# Mutating a minibinder against a sugar N-acetyltransferase

The target was UDP-4-amino-4,6-dideoxy-N-acetyl-beta-L-altrosamine N-acetyltransferase from Actinomycetes.

Target sequence: MLRPAREADKEVVRLWRNHPQVRAVSLTRDEITPQMHDAWWDAVQSDDTRQVLIYVRHGVRSGVVNFFDIDHKRRSAMWGYYLDNEGLELRGETLPAWIEIQRQAVKYADAELALDTLSGEVLDQNAAVRRMNRRNGFEEIDTQEREIDGTTVIVHTIRRTHPSATRQS

Starting binder sequence: DEEEREDVEDMAILFLEKNGFYEAFSSLSDEKKREVYRFFYSLFDELGSLDKLDRFLSQFLDRFFSYFFSL

Predicted starting complex, target first:
Amino acid sequence: MLRPAREADKEVVRLWRNHPQVRAVSLTRDEITPQMHDAWWDAVQSDDTRQVLIYVRHGVRSGVVNFFDIDHKRRSAMWGYYLDNEGLELRGETLPAWIEIQRQAVKYADAELALDTLSGEVLDQNAAVRRMNRRNGFEEIDTQEREIDGTTVIVHTIRRTHPSATRQS
Amino acid sequence: DEEEREDVEDMAILFLEKNGFYEAFSSLSDEKKREVYRFFYSLFDELGSLDKLDRFLSQFLDRFFSYFFSL
């Protein structure tokens, strides 16, 4: 399930984001310092274009879903997510959690945020995520090269249009 | 059902990526790829959940890759 992040979640959000496996697939690979995180956390609290949610699996905090660039007039947003890789590995739940968090984030965007479009970015190398994106109704609408920490990577822009929005538009 | 089949396939691809064998899998014929998926389906049917499947696969890593990829 997804719930709003609370003050008690602040530090675990930073620690999970700094996991090497999360950093390796992120567009920003730098380590997040406590100072950087404090500034970001405070900014999110007063910004209605951003939401931070905690993914809870079997009663245990297990990941983060971020929505950003929320445009309430256009009913659109960007999204991203990451897992508590270490905790999920210890419980033997990493792979099922990866499938569930994406599905729940899409359902949240549709039902709770009432979005017509949800957009994001995915590295070309993330084959399983790209496969799951397609199964959850995302299309890869653009492809570009980017430099991340001096490495050239291929990034796909993805977009999902809510089925009701497609029929109404 | 069809959603469960898709979940099992997604889990198969995640497992292959995590363990560095997605490129080898991608090079397989369509028949061989279906054989890999059938192996995952059979395990899922026997184990009854994706959680149990994940835990089981972690213990069978070397045997799985030797069987399907001649490693």

All structures and binding outcomes here were computed, and none was measured.

## Phe15Ile + Tyr37Asn + Leu50Met

In the starting baseline, Phe15 in helix 1 rested on target Leu95, Tyr37 in helix 3 grazed target Arg131, and Leu50 in helix 4 lay against target Pro96. Mutating all three gave a large predicted loss. The mutant could not be placed reliably. Removing two aromatic rings may have disturbed both the interface and the binder's own packing.

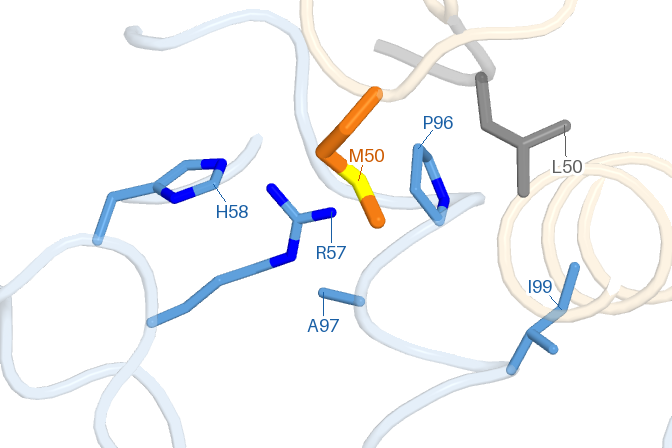
Leu50Met overlaid on the baseline pose, with the old side chain gray, the new one orange, and target residues including Pro96 and Ile99 blue. Throughout, dashed lines are the polar contacts of just the one model drawn; only those that persist from model to model count as bonds in the text.

## Glu9Ala + Met11Arg + Glu17Pro

Along helix 1, Glu9 formed a salt bridge with target Arg131, Met11 touched target Leu95, and Glu17 hydrogen-bonded to the target backbone at Ala127 and Ala128. This mutant was expected to be a much weaker binder. No dependable complex emerged. Proline tends to break helices and arginine suits a greasy patch poorly, so either could have contributed.

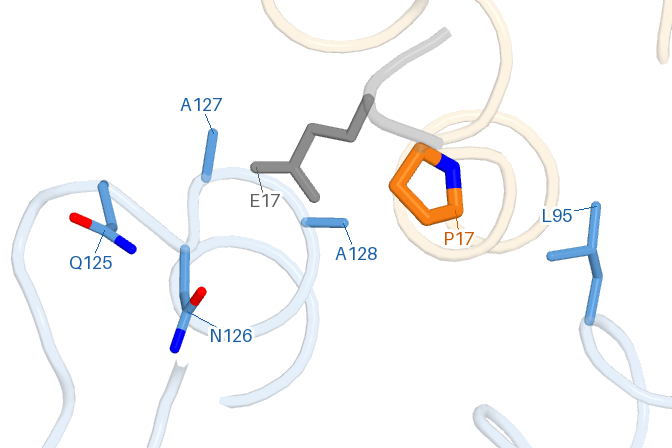
Glu17Pro overlaid on the baseline pose, near target Asn126, Ala127 and Ala128.

## Ile13Met + Glu17Gln

Binder Ile13 sat against target Ala128 and Arg131, while Glu17, one turn along, covered target Asn126 through Ala128. The pair brought a predicted gain and became the baseline. Met13 kept only the Arg131 contact. Gln17 retained the backbone hydrogen bonds and added one to Asn126, plausibly because an amide can donate as well as accept, though neither mutation was tested alone.

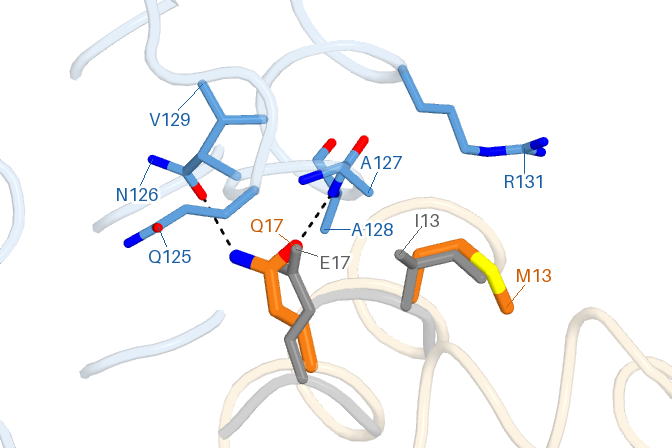
Ile13Met and Glu17Gln beside target Asn126, Ala127, Ala128 and Arg131.

## Asp10Gln + Met11Asp + Leu14Ile

In the middle of helix 1, Asp10 paired with target Arg135, Met11 met target Leu95, and Leu14 nestled among target Trp98, Ile99 and Ala128. A large predicted loss followed, with no trustworthy binding geometry. Losing a salt bridge while pushing a carboxylate toward Leu95 was a likely cause.

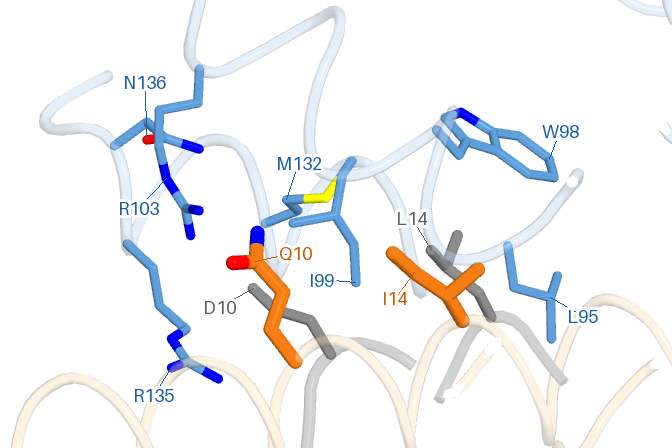
Asp10Gln and Leu14Ile overlaid on the baseline pose, with target Trp98, Ile99, Met132 and Arg135.

## Asp54Asn

Asp54 in helix 4 leaned on target Leu95 and Pro96 and hydrogen-bonded to the target backbone at Thr94 and Leu95. The mutant was expected to be a stronger binder and was carried forward. Asn54 kept the packing but bonded to the backbone of target Gly92 instead, and binder Tyr22 reached target Ala128. A neutral amide may have suited this stretch, which includes the target's acidic Glu93.

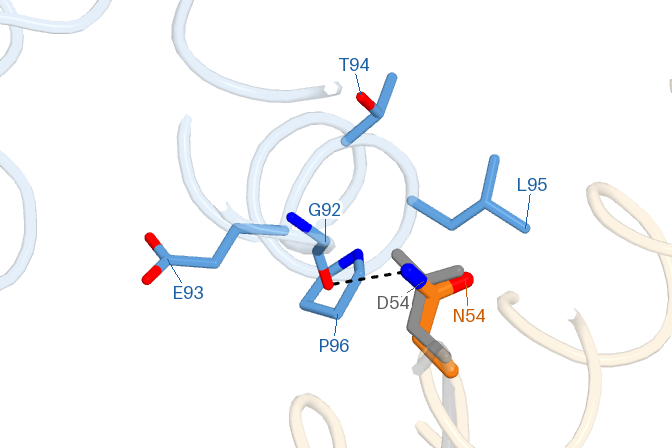
Asp54Asn against target Gly92 through Pro96.

## Gln17Ser + Lys18Thr

Binder Gln17 hydrogen-bonded to target Asn126 through Ala128, and binder Lys18 paired with target Glu89. Predicted binding stayed about level, so the baseline stood. Ser17 bonded to target Arg131 and Thr18 touched target Trp98. Binder Glu9 and Asp10 lost their bridges to Arg131, while Asp10 found target Arg103. These exchanges apparently cancelled out.

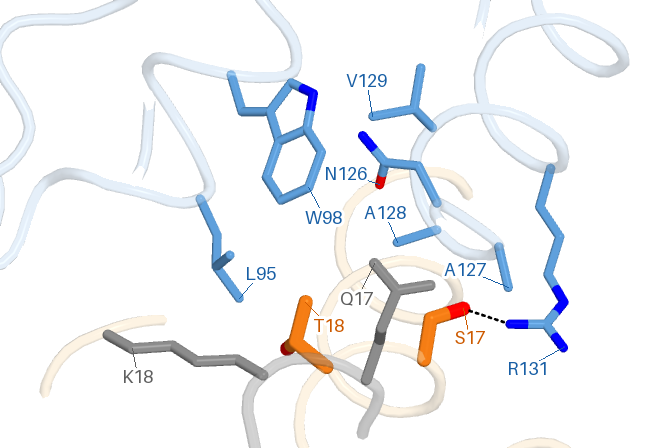
Gln17Ser and Lys18Thr with target Trp98, Ala128 and Arg131.

## Gln17His + Leu50Gln + Asn54Ile

Binder Gln17 and Asn54 each hydrogen-bonded to the target backbone, and Leu50 covered target Pro96. The outcome was a large predicted loss. With no reliable placement the cause was uncertain, but isoleucine cannot make side-chain hydrogen bonds, and histidine may not have matched glutamine's reach.

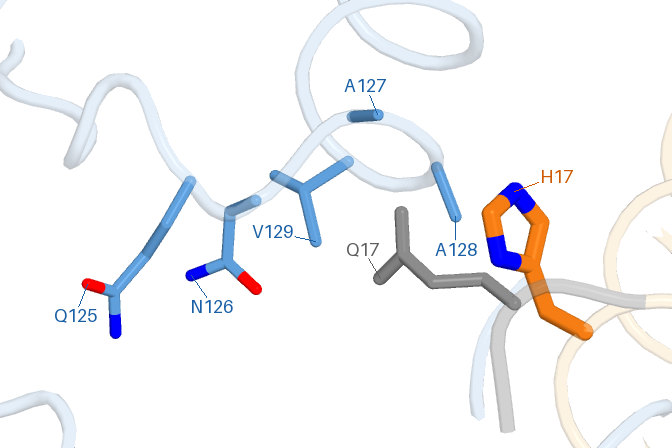
Gln17His near target Gln125 through Val129.

## Lys18Glu + Phe21Lys + Leu61Lys

Binder Lys18 bridged to target Glu89, whereas Phe21 in helix 2 and Leu61 in helix 4 had no lasting target contact. This combination produced a predicted gain and replaced the baseline. Glu18 gave up the bridge and lay against target Trp98, and neither new lysine engaged the target. The bridge seemed dispensable, but the contacts did not explain the gain.

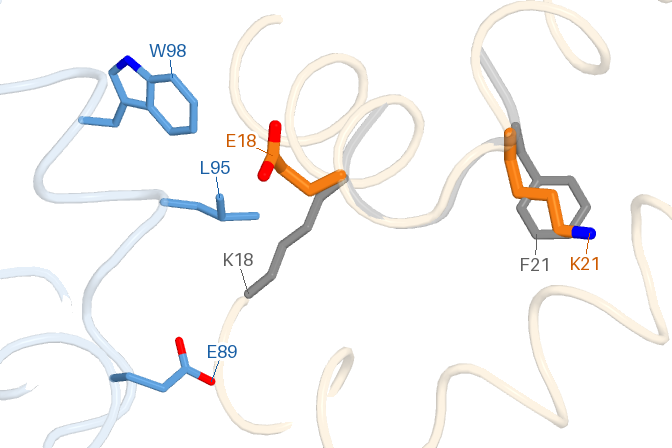
Lys18Glu and Phe21Lys with target Glu89, Leu95 and Trp98.

## Met13Val + Leu14Ile + Val36Ile

Binder Met13 touched target Arg131, Leu14 faced target Trp98, Ile99 and Ala128, and Val36 in helix 3 lay off the interface. The mutant was expected to be a weaker binder and was dropped. Val13 added target Ala128 and Ile14 added target Leu95 and Met132, but binder Met11 lost Ile99 and binder Tyr22 lost Ala128. The extra bulk at position 36 might have shifted the helices.

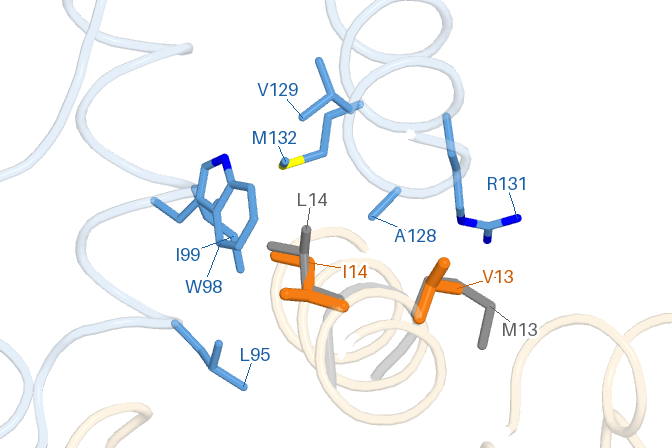
Met13Val and Leu14Ile among target Leu95, Trp98, Ile99, Ala128 and Met132.

## Leu50Lys + Leu57Val + Ser66Lys

Of these helix 4 residues, only Leu50 consistently met the target, at Pro96. A predicted gain made this mutant the baseline. Lys50 still lay on Pro96, presumably through its aliphatic stem, despite the like charge of target Arg103 nearby. Backbone hydrogen bonds appeared between binder Glu6 and target Arg135, and between binder Asn54 and target Leu95. The binder may have settled better, though no single mutation could be credited.

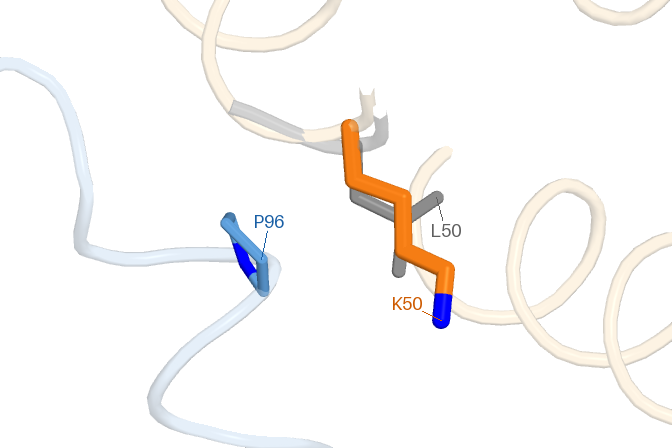
Leu50Lys beside target Pro96.

## Met13Val

Binder Met13, resting on target Arg131, was now mutated alone. Predicted binding hardly changed, and methionine stayed. Val13 also touched target Ala128, while binder Glu6 lost its backbone hydrogen bond to target Arg135. The position appeared to accept different hydrophobic shapes.

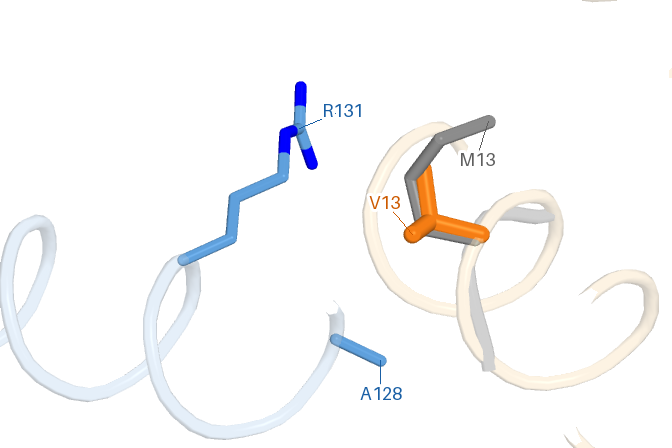
Met13Val with target Ala128 and Arg131.

## Ser58Asp + Arg63Glu

Neither Ser58 nor Arg63, both in helix 4, had a persistent partner on the target. The mutant was expected to be a far weaker binder, and its placement was unreliable. Direct contacts offered no explanation. The added negative charge may have destabilized an already acidic binder.

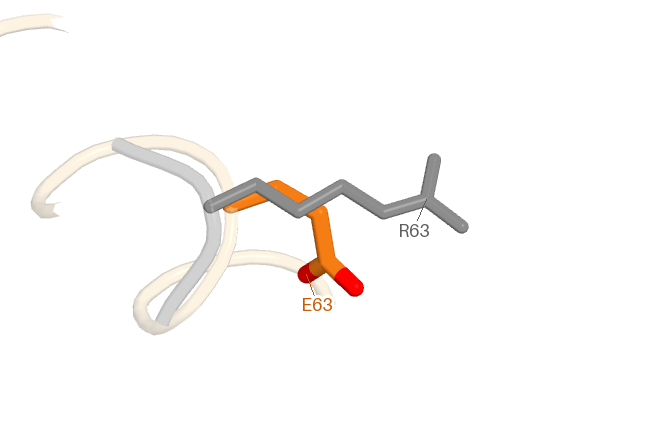
Arg63Glu overlaid on the baseline pose, with no target residue close enough to draw.

## Gln59Glu

Gln59 also sat in helix 4 without a regular target contact. There was essentially no predicted change, and the mutation was not kept. Glu59 likewise stayed off the target, suggesting that this helix could tolerate an extra acid in some places.

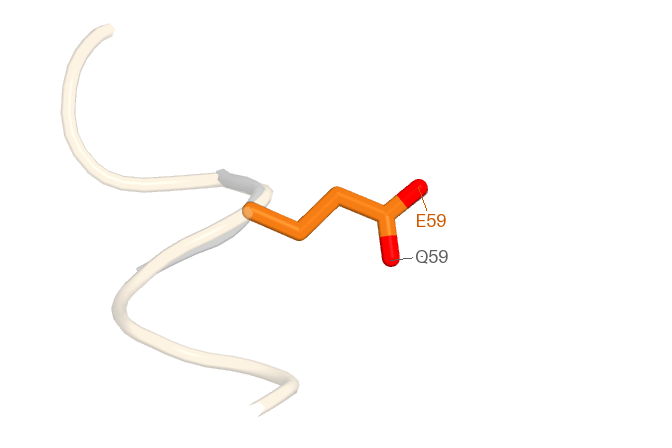
Gln59Glu, with no target residue in drawing range.

## Asp7Glu + Met11Trp

In helix 1, Asp7 bridged target Arg103 and Arg135 and touched target Ile99, while Met11 spanned target Leu95 and Ile99. Enlarging both gave a predicted loss. Glu7 held only Arg103, and Trp11 lay on target Leu95 and Pro96. Neither reached Ile99, so the larger side chains probably fitted this patch less well.

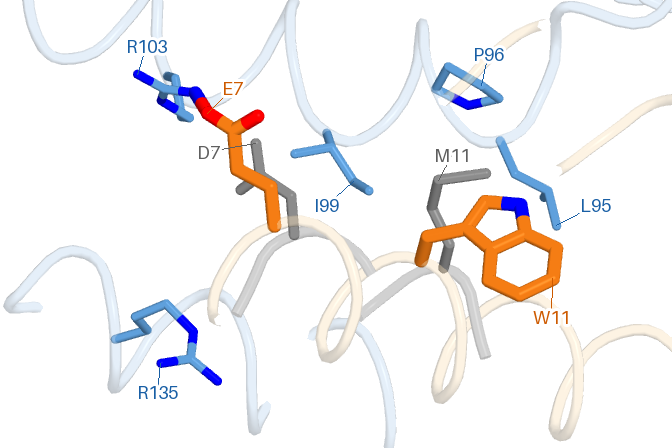
Asp7Glu and Met11Trp with target Leu95, Pro96, Ile99, Arg103 and Arg135.

## Lys50Ile + Asp51Ser + Arg55Asn

In helix 4, Lys50 touched target Pro96, Asp51 engaged target Arg57 and His58, and Arg55 bound target Glu93 and the backbone of target Arg91. The predicted loss was large. Ile50 kept Pro96, but Ser51 made only a hydrogen bond to Arg57, and Asn55 merely brushed target Gly92. Binder Glu6 also lost its bridge to target Arg135. The missing charge pairs were the likeliest cause.

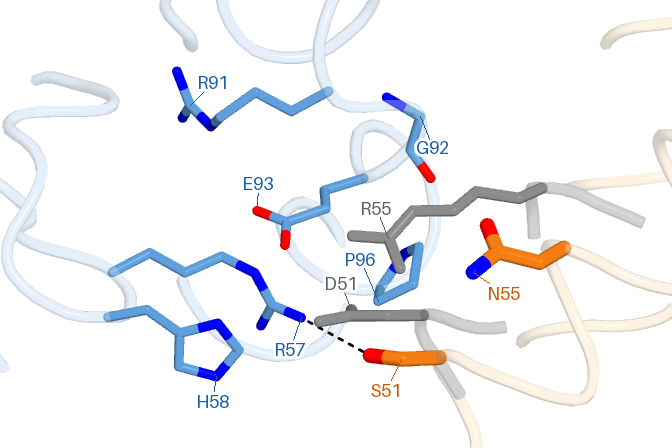
Asp51Ser and Arg55Asn facing target Arg57, His58, Arg91 and Glu93.

## Met13Val + Leu14Ile

Binder Met13 lay on target Arg131, and Leu14 now contacted target Trp98, Ile99, Ala128 and Met132. The mutant was expected to bind about as well as the baseline, which was retained. Val13 again added Ala128, and Ile14 added target Leu95. This pointed to Val36Ile in the earlier triple mutant's loss, although the baseline had changed in between.

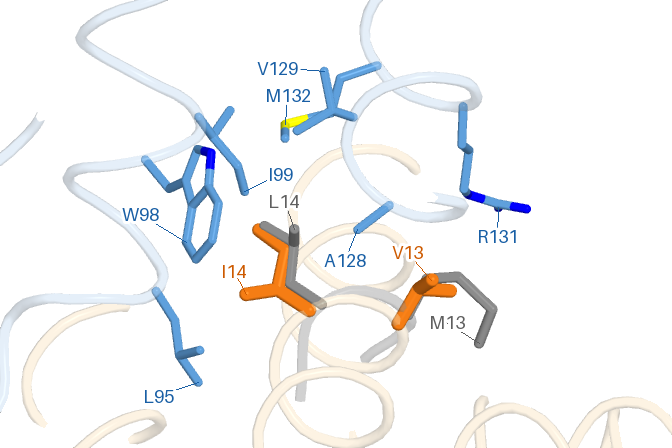
Met13Val and Leu14Ile near target Leu95, Trp98, Ala128 and Arg131.

## Tyr41Leu

Tyr41 in helix 3 had no stable contact with the target. The mutation was predicted to be roughly neutral and was left out. Leu41 stayed off the interface too, and binder Glu6 and Asp10 lost some contact with target Arg135, apparently at little cost.

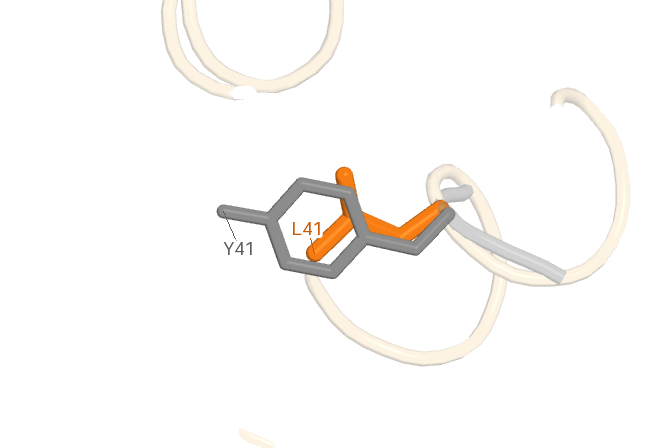
Tyr41Leu, with no target residue near enough to show.

## The best design and what the predictions favored

The best design carried Ile13Met + Glu17Gln + Lys18Glu + Phe21Lys + Leu50Lys + Asp54Asn + Leu57Val + Leu61Lys + Ser66Lys. It had a confidently modelled interface and was expected to be a much stronger binder than the starting design.

Its sequence: DEEEREDVEDMAMLFLQENGKYEAFSSLSDEKKREVYRFFYSLFDELGSKDKLNRFVSQFKDRFFKYFFSL

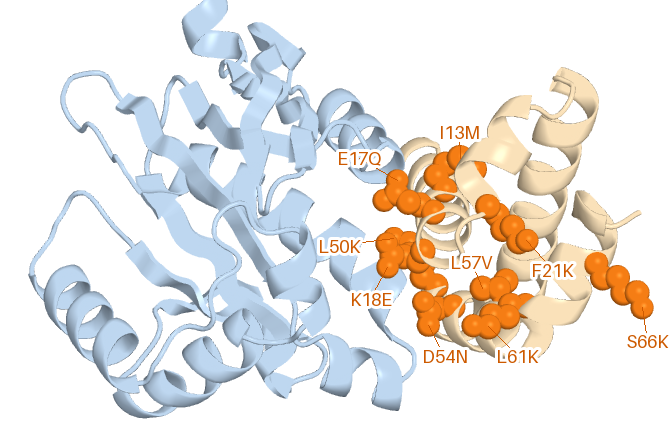
The whole complex, with the target pale blue, the binder pale orange, and side chains that differ from the start as orange spheres.

The predictions favored an interface carried by binder helices 1 and 4. In helix 1, acids at positions 3, 6, 7, 9 and 10 matched target Arg103, Arg131 and Arg135. Hydrophobic residues at 11, 14 and 15 covered the patch formed by target Leu95, Trp98, Ile99 and Met132, and position 13 accepted methionine or valine.

Neutral amides at binder positions 17 and 54 suited the target's exposed backbone, with the clearest evidence for Asn54. In helix 4, the predictions also favored an aliphatic stretch at 50 over target Pro96, an acid at 51 for target Arg57, and arginine at 55 for target Glu93.

The changes to avoid all came from combined mutants, so each remained a suspect only: proline in helix 1, charge or extra bulk at 11, a longer acid at 7, a hydrophobic residue at 54, neutral residues at 51 and 55, and acids at 58 and 63 together.